Engineer: A loop histidine on the target stands out at this site, because three residues of the starting binder pack against it. The target is a DUF3024 domain-containing protein from Xanthomonadaceae, and the binder is a nanobody. What are the two sequences, and how solid is the evidence?

Analyst: Every structure and every outcome we discuss is computed, and no binding has been measured. Residues are numbered straight along each chain, not by an antibody scheme.

Target: MIDSEELHATLRKALEDTSQVFTGHVQDADAYIAQGKDHLLAHVLDPPVLAVAVPNDHARSCKVTIDRLEGYALANSESYWLLYCPEDRLFWLAWGSDPLNLSLSGFSGTDALEVWLC
Starting binder: QVQLVESGGGLVQAGGSLRLSCAASGRDYSLPYMGWFRQAPGKEREFVAAIHTIVLFTYYADSVKGRFTISRDNAKNTVYLQMNSLKPEDTAVYYCAAGTPEDFQLSGSTSGAYWGQGTQVTVSS

The two are predicted to dock like this:
Amino acid sequence: MIDSEELHATLRKALEDTSQVFTGHVQDADAYIAQGKDHLLAHVLDPPVLAVAVPNDHARSCKVTIDRLEGYALANSESYWLLYCPEDRLFWLAWGSDPLNLSLSGFSGTDALEVWLC
Amino acid sequence: QVQLVESGGGLVQAGGSLRLSCAASGRDYSLPYMGWFRQAPGKEREFVAAIHTIVLFTYYADSVKGRFTISRDNAKNTVYLQMNSLKPEDTAVYYCAAGTPEDFQLSGSTSGAYWGQGTQVTVSS
């Protein structure tokens, strides 16, 4: 069981490197990154909660190989969830109303902001 | 699958305003952007405006900045394009799209995007 402080530290450390965030569509990349970080940080869960997610049909068509994620929800905005999976050490974007019954969108990575912004 | 239905197009005089709506049904969580493209007769489809459906970040083509405003109603899964100070050169079929950030670059090549059927906007001089 990973404690809340370690999970929050993992997220904060990941946010130090936002280099994987795609910015080719915006004129002001710094503003886009800053707004995304502010939004994510405003939606961080304290404490994080246990999460269970499975791929939806779209994620399976995108060759997602994980059958089931068991991990932690670190942030939530409405039906969107940022998950962390300790087994693969990746952040995952998920969708749903129940953190124990989420759908994976198929997007994952080591850059938490990249995952949150998709 | 995501289905997109546009409404609100029509005929308006130069200097007038129109508001387009794009209602989305279904969900594709890997496509965080919704937005608008337009295509005038004999021209390539061009980007107009986009909104990030999670963080609500907005951006616009230079030709419409200051005149058009994109917004989203989260409760209705609907995106709006408020078009003010319309000019004859804004005449086009306006298409709603849903896609990735890469789909909303200046290029019209959006192989992964979902598209509406389009709504005609005609601005008379």

The histidine is His25 of the target. Binder residues Tyr33, Tyr59 and Pro101 pack on it. Nearby, the binder's CDR2 runs along target helix residues Tyr32, Gln35 and His39 and reaches Leu117, while CDR3 covers the target's Phe22.

Engineer: Trial 1 is F57Y, in the binder's CDR2. What does one added hydroxyl do?

Analyst: The predicted effect is neutral, so the incumbent stays as it is. Phe57 packs on the target's Val26, Tyr32 and Gln35, and Tyr57 packs on the same three. The likely reason is that both side chains offer an aromatic ring of nearly the same size, and the extra hydroxyl finds no new partner.

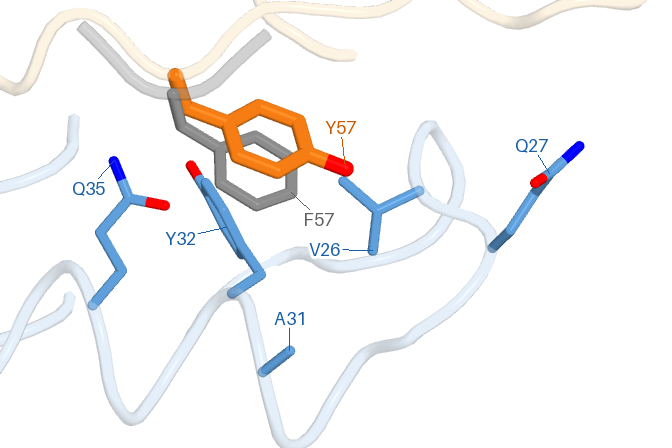
F57Y in close-up, with the old side chain in gray, the new one in orange and target residues including Val26, Tyr32 and Gln35 in blue. Here and below, any dashes link polar atoms that lie close in one sampled model; a bond that most other predictions lack is treated as absent in the text.

Engineer: Trial 2 joins two substitutions, I54L/P101F, one in CDR2 and one in CDR3.

Analyst: The pair is strongly disfavored by the calculation, and neither change is kept. In the incumbent, Ile54 makes a backbone hydrogen bond to the target's His39 and packs on Tyr80, while Pro101 packs on Phe22, His25 and Cys118. With both changed, the model cannot settle how either new residue sits against the target. That leaves no contacts from which to explain the drop, and no way to divide the blame between the two.

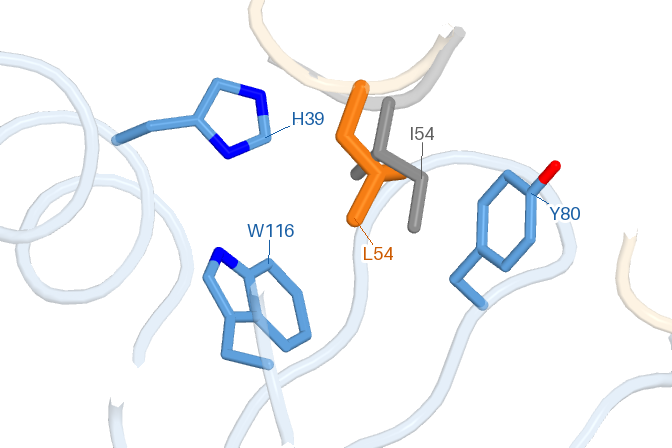
I54L in close-up, with target residues His39, Tyr80 and Trp116.

Engineer: Trial 3 returns to position 54 alone, with I54R. Does a long, charged side chain suit that spot?

Analyst: It comes out ahead in the prediction, and I54R joins the incumbent. Arg54 keeps what Ile54 had, the backbone hydrogen bond to the target's His39 and the packing on Tyr80. Its side chain adds hydrogen bonds to the backbone of Trp116 and Cys118, near the end of the target chain. The neighboring Val55 also gains packing on Gln35. The gain probably comes from arginine's length and polarity, which let it reach backbone groups that isoleucine cannot hydrogen-bond.

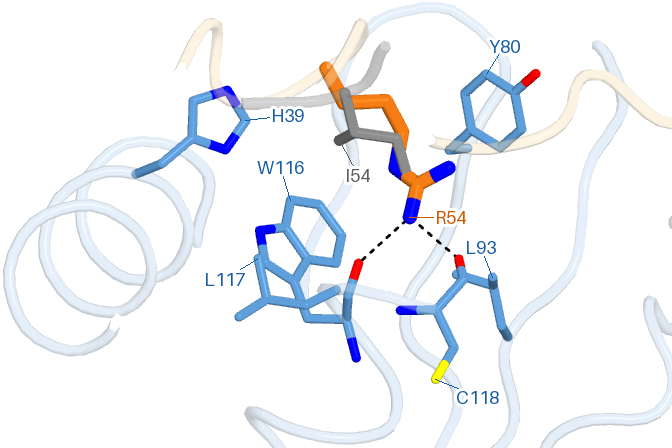
I54R in close-up, with target residues including His39, Tyr80, Trp116 and Cys118.

Engineer: Trial 4 is F57L: still greasy, but no longer aromatic.

Analyst: Predicted binding is weaker, and Phe57 stays. Leu57 still packs on the target's Tyr32 and Gln35 but loses Val26. The neighbors suffer as well: Arg54 loses its backbone hydrogen bond to His39, and Val55 loses both its backbone hydrogen bond to Gln35 and its packing there. Tyr59 picks up Tyr32, which does not make up the difference. Since tyrosine holds level here and leucine does not, the flat aromatic ring seems to matter, beyond simple greasiness.

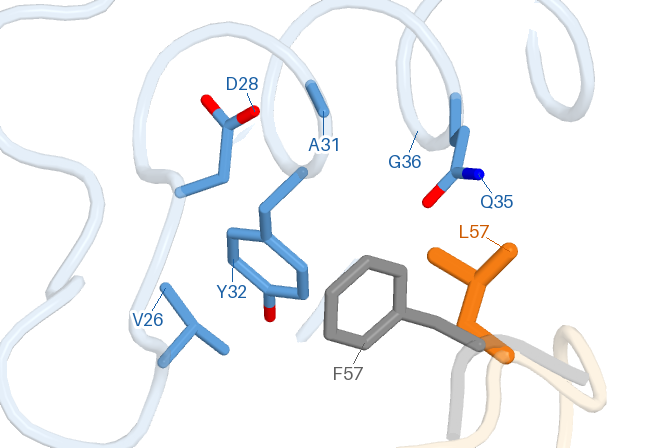
F57L in close-up, with target residues including Val26, Ala31, Tyr32 and Gln35.

Engineer: Trial 5 is F104S, in CDR3. Is that phenylalanine doing anything?

Analyst: Very little, it seems: the calculation neither favors nor disfavors the change, and the incumbent keeps Phe104. That side chain only grazes the target's His25, and Ser104 has no lasting contact with the target at all. Removing a large aromatic side chain probably costs little where it was hardly touching anything.

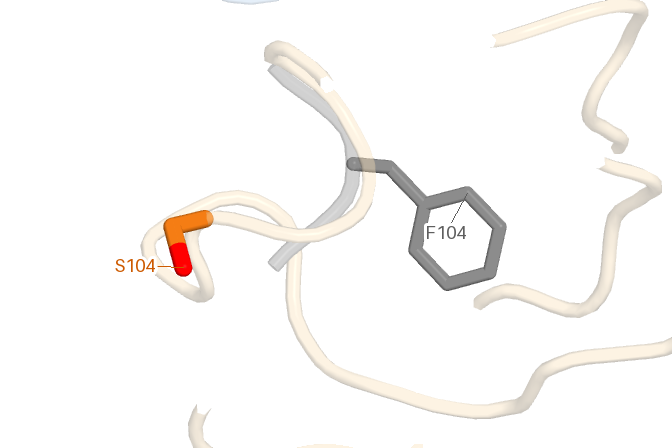
F104S in close-up, with the old binder laid onto the new pose and no target residue near enough to be drawn.

Engineer: Trial 6 is V55H/E102L, again one substitution in CDR2 and one in CDR3.

Analyst: The pair is expected to hurt badly, and neither change is carried forward. Val55 makes a backbone hydrogen bond to the target's Gln35 and packs on Gln35 and His39; Glu102 packs on Phe22. Once both are replaced, the model gives no dependable placement for His55 or Leu102. The contacts therefore cannot say why the pair fails, or which half does the damage.

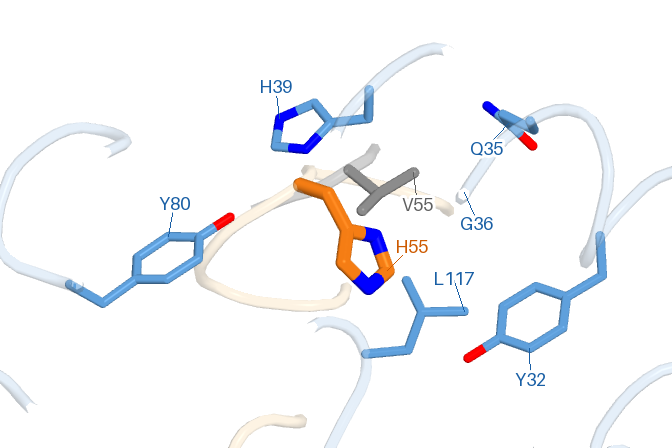
V55H in close-up, with target residues including Tyr32, Gln35, His39 and Leu117.

Engineer: Trial 7 keeps position 55 greasy and adds a CDR3 change: V55I/Q105N.

Analyst: The predicted effect is positive, and both substitutions enter the incumbent. Ile55 keeps the backbone hydrogen bond to the target's Gln35 and the packing on Gln35 and His39, and it now packs on Tyr32 and Leu117 too. At 105 the contact thins: Gln105 packs on Phe22, whereas Asn105 only brushes Phe22, Gly24 and His25. The slightly larger isoleucine plausibly fills more of the greasy surface, but the two changes are never separated, so the credit stays shared.

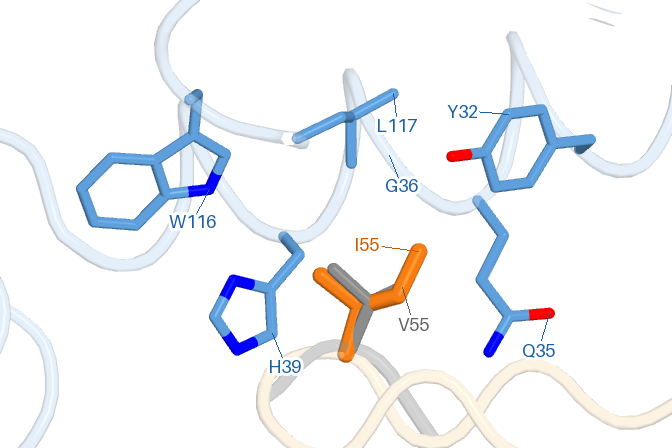
V55I in close-up, with target residues including Tyr32, Gln35, His39 and Leu117.

Engineer: Trial 8 brings F57Y back, this time with P101K in CDR3.

Analyst: Predicted binding is about the same, so the incumbent keeps Phe57 and Pro101. Tyr57 packs on the same target residues as Phe57, namely Val26, Ala31, Tyr32 and Gln35. Lys101 still packs on Phe22 and His25 and adds a salt bridge with the target's Glu114. Elsewhere, binder residues Asp62 and Lys65 gain hydrogen bonds to Gln27. Against that, Ile55 loses its packing on Tyr32 and Gln35, and the salt bridge to Glu78 passes from Arg72 to Lys76. The gains and losses may simply cancel.

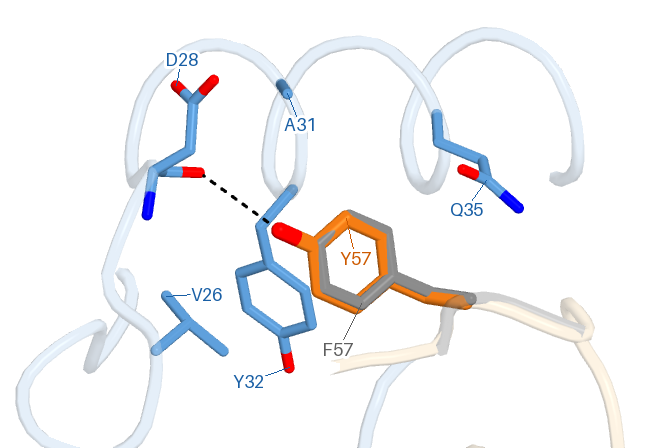
F57Y in close-up, with target residues including Val26, Ala31, Tyr32 and Gln35.

Engineer: Trial 9 is S30G, in CDR1. That removes the side chain altogether.

Analyst: The result is level, and Ser30 stays. Ser30 hydrogen-bonds to the target's His58 and packs on Phe107. Gly30 gives up both and merely grazes Tyr80 and Cys118, while the binder's Lys65 gains a hydrogen bond to Gln27. The serine's contacts appear to be worth little in the prediction, perhaps because so small a side chain offers little surface.

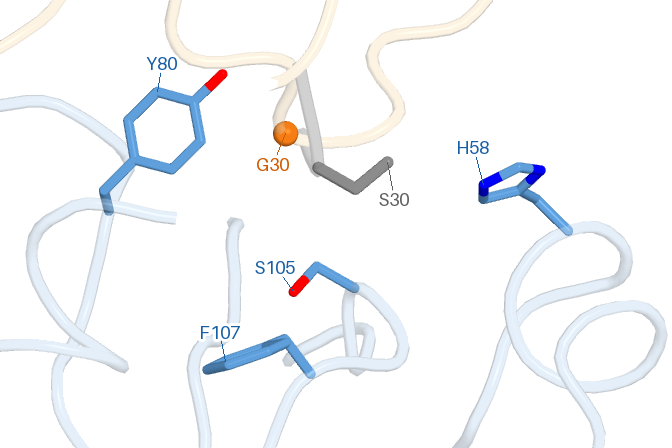
S30G in close-up, with target residues including His58, Tyr80 and Phe107.

Engineer: Trial 10 is L56Q, between two CDR2 residues that pack on the target.

Analyst: It comes out behind in the prediction, and Leu56 remains. The local contacts don't explain this, because leucine and glutamine both touch the target's Gln35 only lightly. The visible losses are next door and further off: Ile55 no longer packs on Gln35, and Arg72 loses its salt bridge with Glu78. Lys65 gains a hydrogen bond to Gln27. Perhaps the polar side chain unsettles the loop around it, but that is a guess.

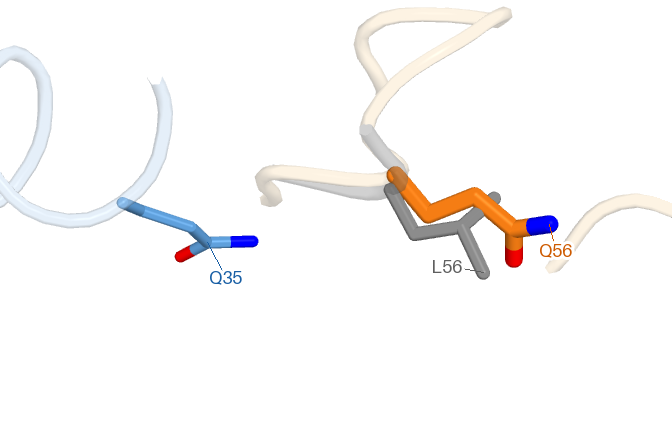
L56Q in close-up, with target residue Gln35.

Engineer: Trial 11 is R54N. Can a shorter polar side chain do the arginine's job?

Analyst: Not according to the model: the change is disfavored by the calculation, and Arg54 stays. Asn54 keeps the backbone hydrogen bond to the target's His39 and the packing on Tyr80, but the side-chain hydrogen bonds to the backbone of Trp116 and Cys118 disappear. Packing by Ile55 on Gln35 and by Phe57 on Ala31 goes too, along with Tyr60's backbone hydrogen bond to Gln27. Asparagine is polar but short, so reach is the likely shortfall.

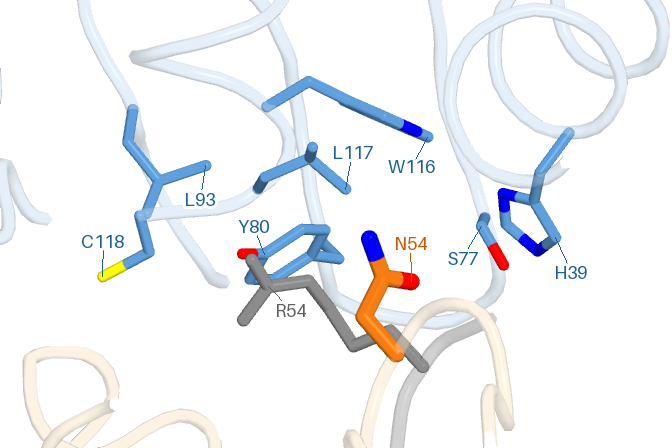
R54N in close-up, with target residues including His39, Tyr80, Trp116 and Cys118.

Engineer: Trial 12 repeats S30G and adds a second CDR1 substitution: D28E/S30G.

Analyst: This lands level with the incumbent, which is unchanged. Asp28 only brushes the target's His58, while the longer Glu28 packs on it. Gly30 again loses serine's contacts with His58 and Phe107, though its backbone now hydrogen-bonds to Tyr80. As S30G alone is also neutral, the added glutamate brings no visible benefit. One modest contact at the edge of the site may be too little to register.

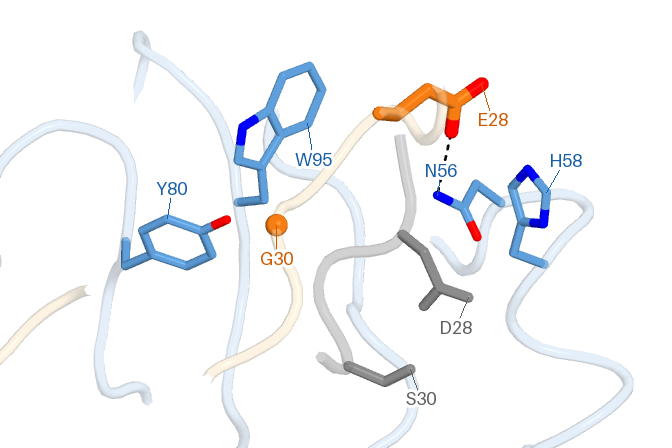
D28E and S30G in close-up, with the old binder laid onto the new pose and target residues including His58, Tyr80 and Trp95.

Engineer: Trial 13 is D28I/P32I, which puts two isoleucines into CDR1.

Analyst: The pair is expected to hurt, and neither isoleucine is kept. Locally the contacts look no poorer: Ile28 gains a backbone hydrogen bond to the target's Tyr80, and Ile32 packs on Phe107 as well as on Cys118, which Pro32 already covers. The losses lie elsewhere, where Arg54 gives up its hydrogen bond to the backbone of Cys118 and Arg72 its salt bridge with Glu78. Those lost polar contacts may account for the drop, but which isoleucine causes them is unknown.

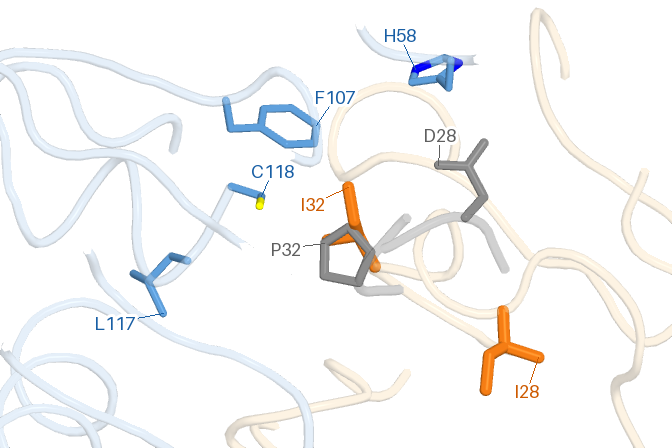
D28I and P32I in close-up, with target residues including His58, Phe107, Leu117 and Cys118.

Engineer: Trial 14 tests position 32 by itself, with P32M.

Analyst: Predicted binding is much weaker, and the proline stays. Met32 leaves the target's Cys118 and packs on Tyr80 instead. Leu106 in CDR3 gains a backbone-to-backbone hydrogen bond with Gly24 and packing on His25 and Val26. Against that, Ile55 loses Gln35, Tyr60 loses its backbone hydrogen bond to Gln27, and Arg72 loses Glu78. The contact changes are mixed and don't fully explain so large a fall. Swapping a rigid residue for a flexible one may play a part.

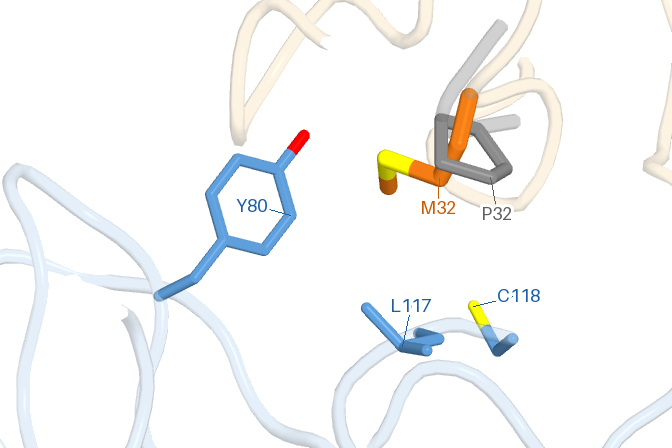
P32M in close-up, with target residues Tyr80, Leu117 and Cys118.

Engineer: Trial 15 is F57T, a small, partly polar side chain at that CDR2 position.

Analyst: The predicted effect is strongly negative, and Phe57 stays. Phenylalanine packs on the target's Val26, Ala31, Tyr32 and Gln35, whereas Thr57 only grazes Gln35. Ile55 goes with it, losing its backbone hydrogen bond to Gln35 and its packing on both Tyr32 and Gln35. Threonine is probably too small to cover the surface the ring covers, and it falls further behind than leucine does.

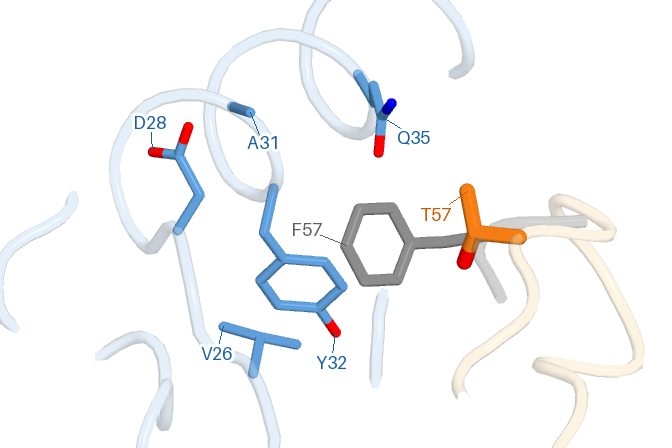
F57T in close-up, with target residues including Val26, Ala31, Tyr32 and Gln35.

Engineer: Trial 16 is Y33E, in CDR1, right against His25. It trades an aromatic ring for a negative charge.

Analyst: The trade is favored by the calculation, and Y33E joins the incumbent. Tyr33 hydrogen-bonds to the target's His25 and Tyr32 and packs on His25. Glu33 keeps the hydrogen bond and the packing on His25 but gives up the bond to Tyr32. Around it, His52 now packs on Tyr32, Asn105 packs on Phe22, and Leu106 gains a backbone-to-backbone hydrogen bond with Gly24. A negative charge beside a histidine, which can carry a positive one, is a plausible reason for the gain.

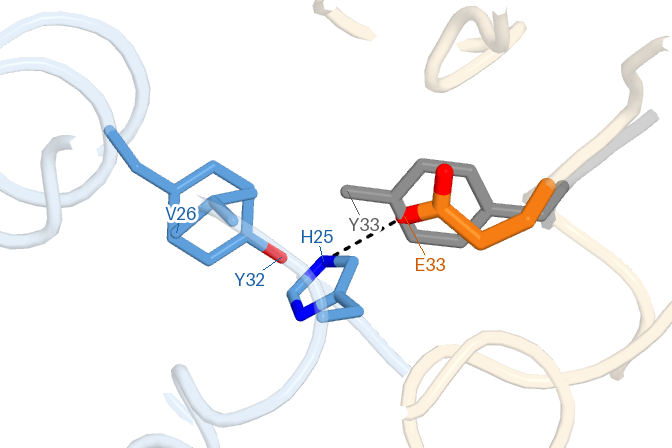
Y33E in close-up, with target residues His25, Val26 and Tyr32.

Engineer: Trial 17 is S30R. Glu78 of the target is in the neighborhood, so does a positive charge find it?

Analyst: Barely, and the prediction shows no real change, so Ser30 is retained. In the present incumbent, Ser30 has no lasting contact with the target. Arg30 just brushes Glu78 without forming a salt bridge, and Leu106 loses its packing on Gln27. Opposite charges probably help little when the contact is this loose.

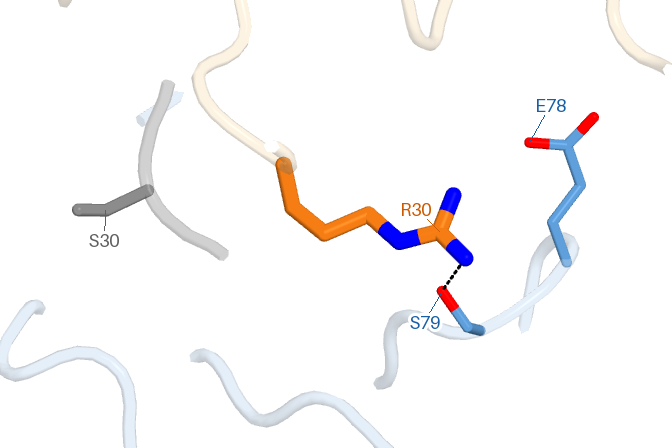
S30R in close-up, with the old binder laid onto the new pose and target residues Glu78 and Ser79.

Engineer: Trial 18 is L106G, in CDR3, which strips away a whole side chain.

Analyst: The design holds level in the prediction, and the incumbent keeps Leu106. That is surprising from the contacts alone. Leu106 has a backbone-to-backbone hydrogen bond with the target's Gly24 and packs on His25, Val26 and Gln27, while Gly106 only grazes Gly24. The contacts don't explain why losing all this costs nothing; they may simply count for little in the prediction.

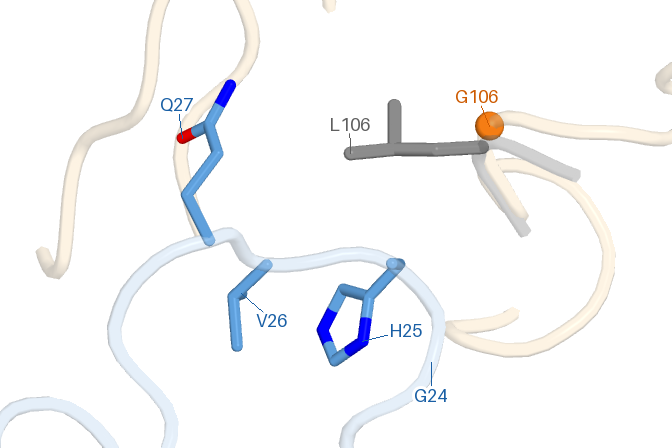
L106G in close-up, with target residues Gly24, His25, Val26 and Gln27.

Engineer: Which design stands at the end, and how does it compare with the start?

Analyst: The best design is the incumbent from trial 16, which carries I54R, V55I, Q105N and Y33E. Its predicted binding is far stronger than that of the starting binder, and its modelled interface is confident.

Final binder: QVQLVESGGGLVQAGGSLRLSCAASGRDYSLPEMGWFRQAPGKEREFVAAIHTRILFTYYADSVKGRFTISRDNAKNTVYLQMNSLKPEDTAVYYCAAGTPEDFNLSGSTSGAYWGQGTQVTVSS

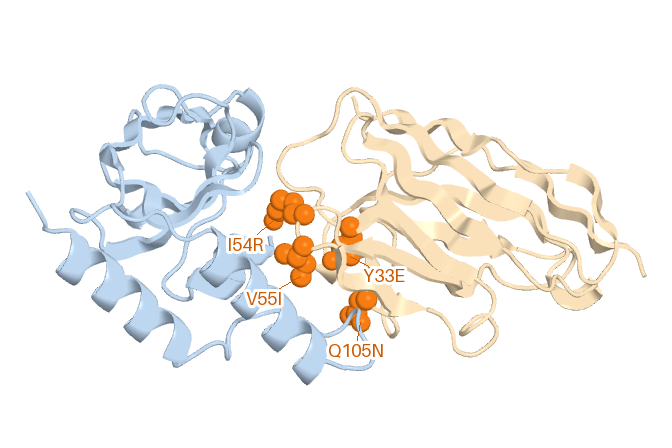
The whole final complex, with the target in pale blue, the binder in pale orange and the side chains that differ from the start as orange spheres.

Engineer: So what does this target want from a binder?

Analyst: The predictions favor a CDR2 that does most of the work. Position 57 wants an aromatic ring over the target's Val26, Ala31, Tyr32 and Gln35: phenylalanine and tyrosine come out level, leucine is worse and threonine far worse. Position 54 wants a side chain both long and polar. Arginine, which reaches the backbone of Trp116 and Cys118, beats both isoleucine and asparagine.

Position 55 appears to suit a greasy, branched side chain against Tyr32, Gln35, His39 and Leu117, though isoleucine's gain is shared with Q105N, and histidine's failure with E102L. Leucine is the safer choice at 56, for reasons the contacts leave unclear.

In CDR1, glutamate at 33 is favored beside His25. Proline at 32 is best left alone: methionine is far worse, and isoleucine is worse in a pair with D28I.

Other positions look forgiving. Changes at 30, 104 and 106 make no real difference in the prediction, and lysine at 101 is tolerated alongside F57Y. What to avoid is shrinking the ring at 57, shortening the arginine at 54, or replacing the proline at 32. A new contact at the rim, even a charged one, is no promise of a better prediction.